# Interface edits in an antibody Fv modelled against the ribonuclease P protein component

The target is the ribonuclease P protein component from an unclassified Spiroplasma.

Target sequence: MQKKFRLKKNYDFQRIINGKQKIHNNSFVIYYANNSLDHCRFGISVSKKNANAVNRNRIRRQIRSMLQKVWCLKNNNKDIIILVRAPYLKKEYSKNQNLLDILLKKIIK

Starting Fv, with heavy chain (HC) and light chain (LC) each numbered sequentially: VH: EVQLVESGGGLVQPGRSLKLSCLASGSNFKELTMKWIRQAPGKGLEWVASIYDGGSETYYADTVKGRFTISRDNARNTLYLQMTSLRSEDTALYYCAALRFSEDDPLSSFWGPGTVVTVSS VL: EIVLTQSPTTMAASPGEKVTLNCLASSSINFPTWYQQKSGASPKLWIYGASPLTSGVPNRFSGSGSGTSYSLAISSMEAEDVATYYCLHLSAGARYTFGAGTKLELK

Structure prediction before any mutation:
Amino acid sequence: MQKKFRLKKNYDFQRIINGKQKIHNNSFVIYYANNSLDHCRFGISVSKKNANAVNRNRIRRQIRSMLQKVWCLKNNNKDIIILVRAPYLKKEYSKNQNLLDILLKKIIK
Amino acid sequence: EVQLVESGGGLVQPGRSLKLSCLASGSNFKELTMKWIRQAPGKGLEWVASIYDGGSETYYADTVKGRFTISRDNARNTLYLQMTSLRSEDTALYYCAALRFSEDDPLSSFWGPGTVVTVSS
Amino acid sequence: EIVLTQSPTTMAASPGEKVTLNCLASSSINFPTWYQQKSGASPKLWIYGASPLTSGVPNRFSGSGSGTSYSLAISSMEAEDVATYYCLHLSAGARYTFGAGTKLELK
């Protein structure tokens, strides 16, 4: 995922989580807000409490792969923070991909 | 990881000024959201001021607005609180705190031990 | 501005007892957070975003709630859990809004 599609500044994270827009399911909690760019940006966070460094890196790579079609869409001007919940670790990639896709379809149209 | 040490506290008379400093050690000070939080003796925590990463935006509690100025020097890894027109109700332990969102933890928080400010005639 | 009301103000619990501390917000909040502060020490981030625990927090702690009502629970009280617990809200502009705290004591 290219750098321009990544959320990196703390004030962006705080702006988004202080907004009123939050959805979740068994594997994910997602905070989102509109931005003034011509594309979406994504932040992915996996807690040290849930997984070791090897598994956290694997999970982030998996989620970036799931996001690949979404970050290319025109007219989608959302900043999106994805927090990974512990039950993610107990599911296959395809199940988590479906769970993420369901939430993203509600945010990005 | 990130360590914070406050200094500059002391005993001052009402109406006087004092400048607090907070030295950060460790990496990436310029990427941290920095805060001053105070605690009066035997009381709860009270947020005083915040400055975002990069120093572009500042915010103040209503109780200090117009009297206190938060600033940062990223080259020196130092956070400041310039306090003016001090009042007895500003007496507290002043904490320097940092907030970080990261890929490894959605929220991390780092606090110094605090520096005591006493405003008394 | 959002006001956070914590209850009870003080609570005592015996070792092994279940503890529940409450935080009521004057309007809905999205990212409620809890800090633990032991006597003579700086506060520590304990729970963020209603329920996730900070690394190093024992699993006997849990967080729950939504909208305006949030709780911190300890499934089995231990002596090391003696502390004051603050709920807080991260407001726009990186502001913290703290509740007054609940002092948890050993009975």

All structures and binding outcomes described here are computational predictions, and none has been measured.

1. LC L53D ranks far lower than the starting design, which serves as the reference. The leucine, in CDR-L2, rests against target K49, and with aspartate in its place the complex cannot be modelled reliably. An acid beside a lysine might seem attractive, but lysine also has a long hydrocarbon stem, and the result suggests that a nonpolar contact suits this spot better.

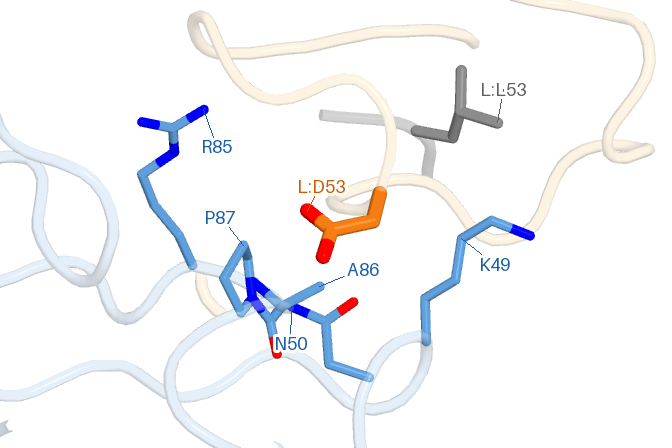
LC L53D is laid onto the reference pose near target K49, N50 and R85, with the old side chain gray, the new one orange and target residues blue. These views use one predicted model apiece and draw its polar contacts as dashes; the text counts only contacts that most of the models share.

2. With LC A92I, in CDR-L3, the ranking is essentially unchanged and the reference stays. Alanine and isoleucine both only graze target N18, so the added hydrophobic bulk appears to find no surface to bury.

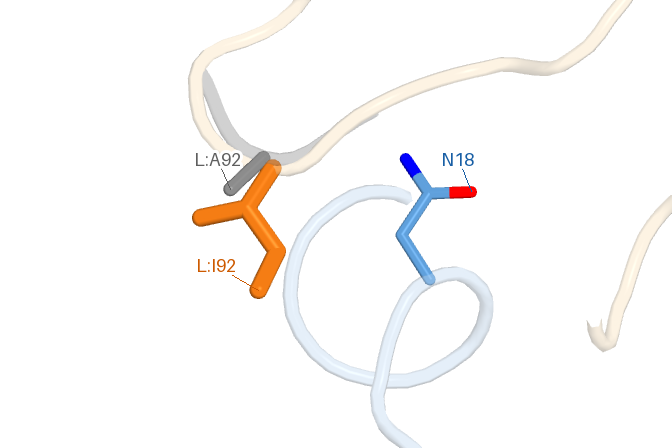
LC A92I is shown beside target N18.

3. The CDR-H3 edit HC F101M ranks lower. Like phenylalanine, methionine lies against target F13, Q14 and I17 and makes a backbone hydrogen bond to target N10. Elsewhere, HC E57 and LC N30 gain hydrogen bonds, but HC D53 loses its bond to the target N10 backbone, HC E103 its salt bridge with target R60, and HC D104 its packing against target K48. A flexible chain may brace the loop against this helix less well than a rigid ring.

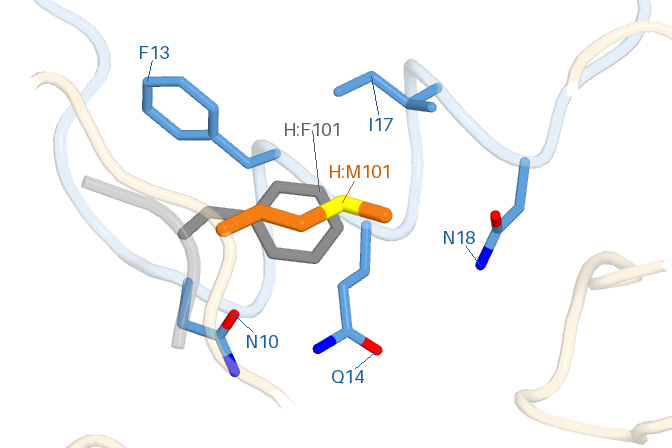
HC F101M is shown with target N10, F13, Q14, I17 and N18.

4. HC D53Y/D104Q ranks far lower. In the reference, HC D53 in CDR-H2 hydrogen bonds to the backbone of target N10 and Y11, while HC D104 in CDR-H3 forms salt bridges with target R56 and R60. The variant has no dependable placement on the target. Tyrosine is probably too large to replace the first aspartate, and glutamine lacks the charge of the second, but the two effects cannot be separated here.

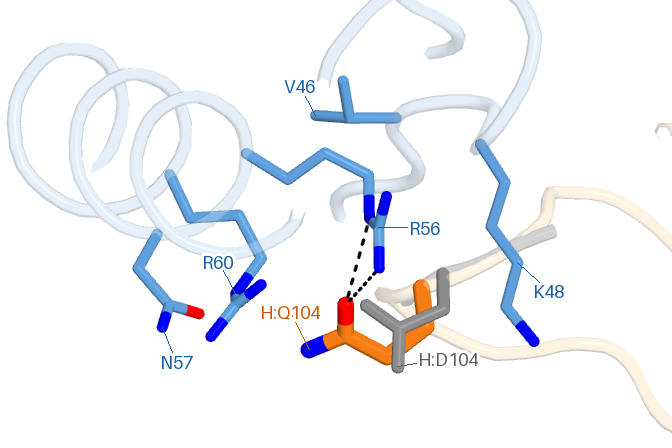
HC D104Q is shown among target V46, K48, R56, N57 and R60.

5. For HC F101V, the variant ranks far lower. The phenylalanine spans target F13, Q14 and I17, whereas valine yields no convincing complex. Together with the milder loss for methionine, this suggests that the position needs reach as well as hydrophobicity, and that a short, branched side chain falls short of the helix.

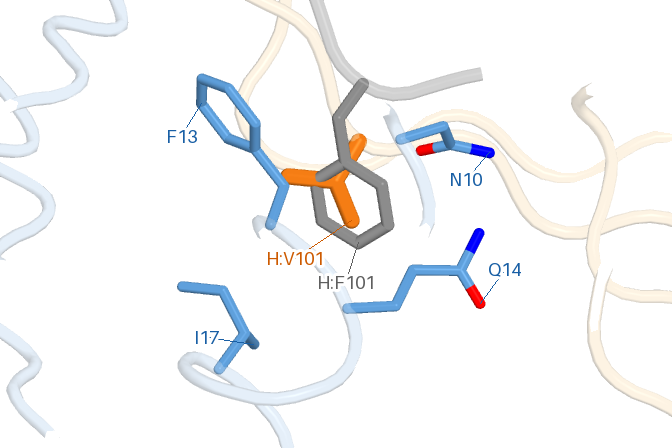
HC F101V is shown facing target N10, F13, Q14 and I17.

6. A framework edit, LC Y48V, ranks far lower than the reference. The tyrosine only brushes target S47, yet without it the binding mode becomes uncertain. So slight a contact does not explain the loss, and the ring may instead support the neighbouring binding loops.

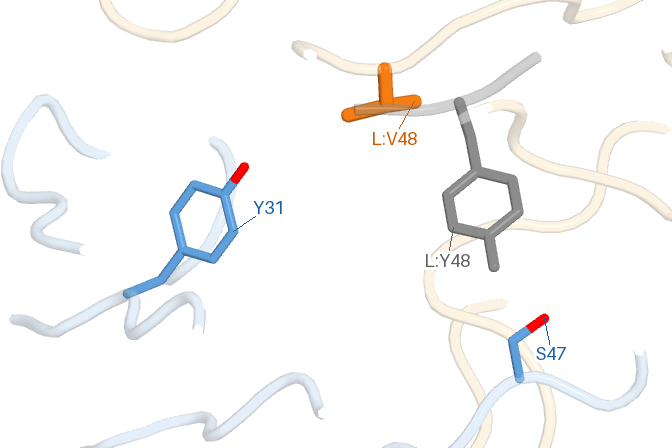
LC Y48V is shown with target Y31 and S47.

7. LC F31V, in CDR-L1, ranks far lower. The phenylalanine sits against target I17 and Y31, and the valine variant cannot be placed with confidence. Since HC F101 also meets target I17, the two rings probably cover a shared hydrophobic patch that valine is too small to fill from either side.

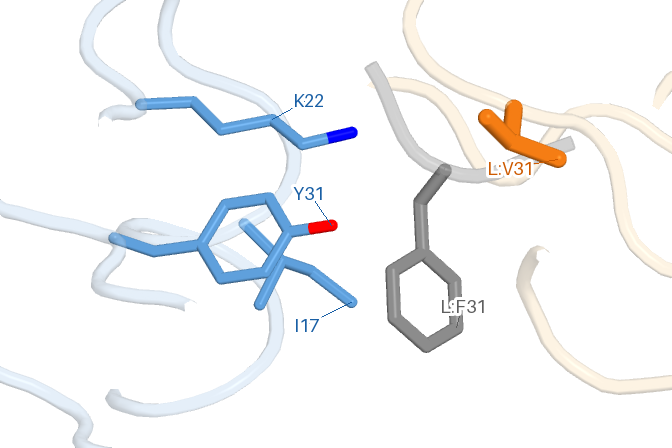
LC F31V is laid onto the reference pose beside target I17, K22 and Y31.

8. The pair HC Y52I/LC S28A ranks about level with the reference and is not kept. In CDR-H2, isoleucine preserves the contact that tyrosine makes with target Y11, and in CDR-L1, alanine skims target K20 just as serine does. Nonpolar contact with target Y11 seems sufficient without an aromatic partner, at least in this combination.

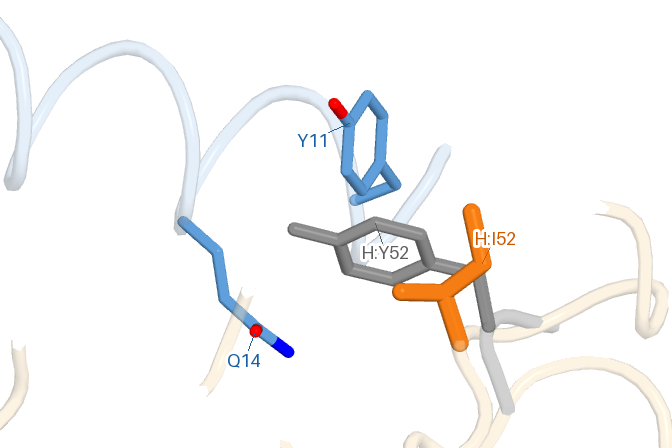
HC Y52I is shown next to target Y11 and Q14.

9. LC S91G, in CDR-L3, ranks higher and becomes the reference. Both residues hydrogen bond to target N18 through the backbone, so the contacts do not account for the gain. Glycine allows backbone angles that other residues disfavor and might let the loop hold this bond with less strain.

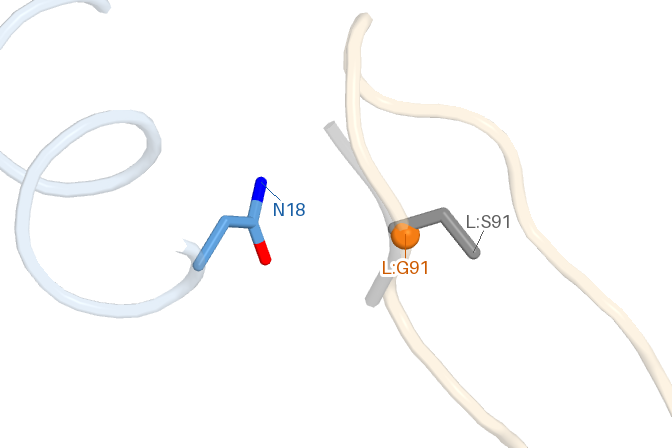
LC S91G is shown alongside target N18.

10. Against this reference, HC D53G ranks lower. The aspartate touches target N10 and hydrogen bonds to the backbone of target N10 and Y11, while glycine has no lasting contact. A gained contact between HC F101 and target I17 does not make up the difference. Carboxylates pair well with exposed backbone amides at the start of a helix, and losing that pairing may also contribute to the result for HC D53Y/D104Q.

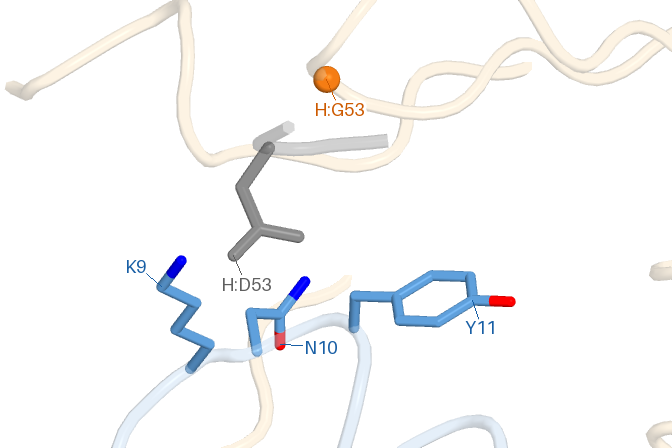
HC D53G is shown near target K9, N10 and Y11.

11. Shortening a CDR-L3 side chain with LC L90V gives a variant that ranks far lower. Leucine and valine each make only marginal contact with target N18, which leaves the drop unexplained. One possibility is that leucine shapes the loop through packing within the Fv.

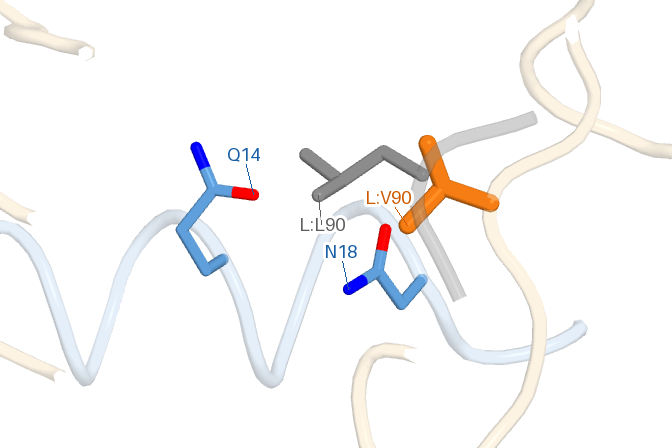
LC L90V is shown with target Q14 and N18.

12. HC P106F/LC A92P ranks higher, and both edits join LC S91G in the reference. In CDR-H3, proline contacts target S45, S47 and L83. Phenylalanine gives up target S47, extends to target F13, I17 and I81, and adds a backbone hydrogen bond to target S45. HC F101 meanwhile trades contacts with target S45 and I81 for target N10, Q14 and I17, and LC P92 settles against target N18, which alanine scarcely reaches. Better filling of the hydrophobic surface between helix and strands is a plausible cause, although neither edit is tested alone.

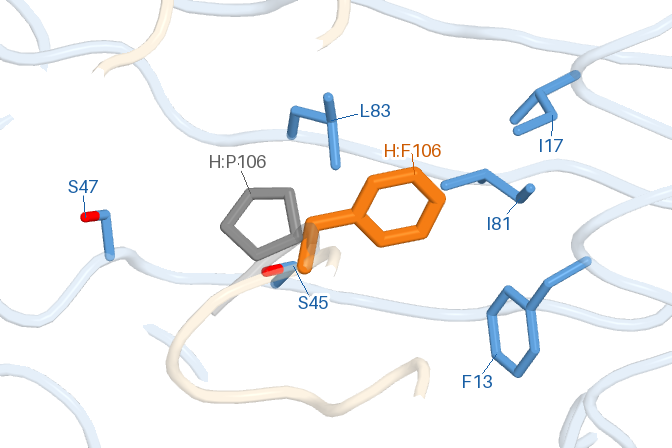
HC P106F is shown among target F13, I17, S45, S47, I81 and L83.

13. HC T58A leaves the ranking about where it is and is not carried forward. Neither residue at this CDR-H2 position keeps contact with the target, which fits a site outside the interface.

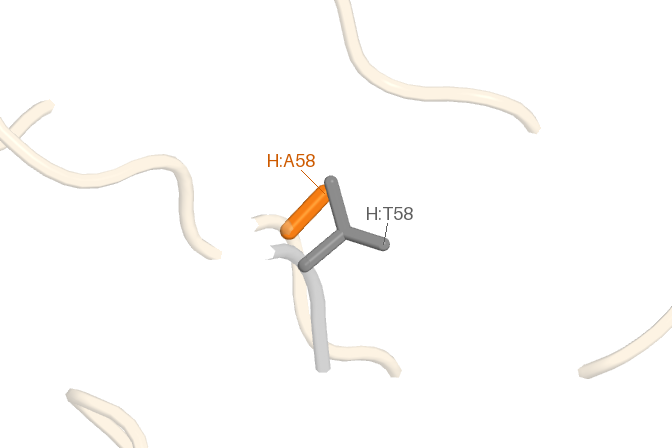
HC T58A is shown with no target residue close enough to be drawn.

14. Exchanging an acid for its amide in CDR-H3, HC D105N, ranks lower. Asparagine retains the hydrogen bonds to target S47 and the target K48 backbone, and still leans on that lysine. With the contacts preserved, the likely difference is charge, since aspartate complements the positive surface around target K48 and K49.

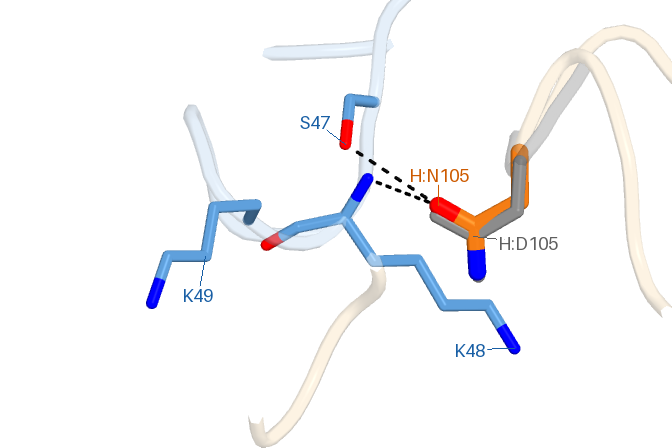
HC D105N is shown beside target S47, K48 and K49.

15. The CDR-L2 variant LC T54Y ranks lower. Tyrosine, like threonine, hardly engages target K49, but contacts shift elsewhere. HC D105 gains a salt bridge with target K48 and loses its hydrogen bond to target S47, while HC D104 no longer rests on target K48. HC E103 meets target I44 but loses its salt bridge with target R60, and LC N30 meets target K20. The larger residue may unsettle CDR-H3 indirectly, as some of the same losses accompany HC F101M.

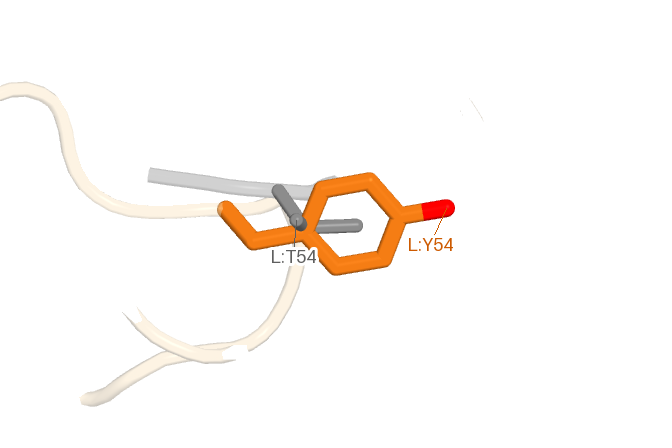
LC T54Y is shown without target residues, none being near enough to draw.

16. LC P52F, also in CDR-L2, ranks higher and is retained. Proline has no persistent contact with the target, whereas phenylalanine lies against target V29, L83 and R85. LC N30 also gains contact with target K20 and K22, although HC F106 loses its backbone hydrogen bond to target S45. The ring probably helps by extending nonpolar coverage along the strands, where HC F106 already meets target L83.

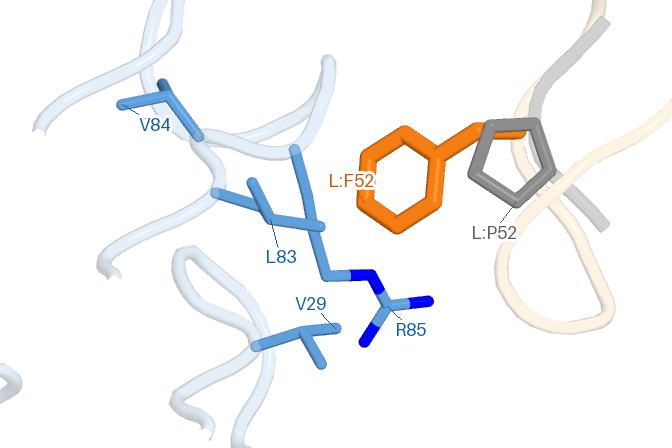
LC P52F is shown with target V29, L83, V84 and R85.

The best design overall carries HC P106F and LC P52F/S91G/A92P. It ranks far higher than the starting design, and its interface is predicted with confidence.

Final sequence: VH: EVQLVESGGGLVQPGRSLKLSCLASGSNFKELTMKWIRQAPGKGLEWVASIYDGGSETYYADTVKGRFTISRDNARNTLYLQMTSLRSEDTALYYCAALRFSEDDFLSSFWGPGTVVTVSS VL: EIVLTQSPTTMAASPGEKVTLNCLASSSINFPTWYQQKSGASPKLWIYGASFLTSGVPNRFSGSGSGTSYSLAISSMEAEDVATYYCLHLGPGARYTFGAGTKLELK

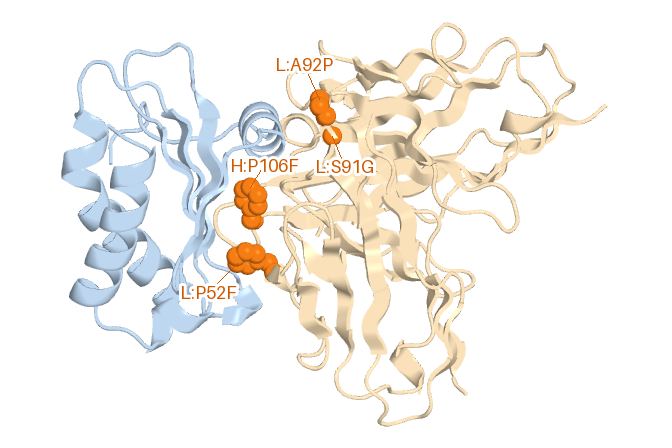
The whole final complex is shown with the target pale blue, the binder pale orange and the side chains that differ from the start as orange spheres.

Against this target, the predictions favor aromatic coverage of the hydrophobic surface formed by target F13, I17, V29, Y31, I81 and L83. Phenylalanines at HC 101, HC 106, LC 31 and LC 52 provide it, although the evidence for HC 106 comes from an edit paired with LC A92P. They also favor an acidic stretch in CDR-H3, with HC E103 and D104 facing target R56, R60 and R64, and HC D105 beside target K48. Of these, only HC 105 is tested alone, and it prefers aspartate to asparagine. Around this core, the favored residues are aspartate at HC 53 for the backbone of target N10 and Y11, leucine at LC 53 against target K49, and glycine at LC 91 beside target N18.

The predictions disfavor shrinking the rings at HC 101 and LC 31, removing the interface aspartates, and introducing an acid at LC 53 or tyrosine at LC 54. They also favor keeping LC Y48 and L90, where valine is very costly despite little direct contact with the target. The edits tried at HC 52, HC 58 and LC 28 are tolerated but bring no predicted gain in binding.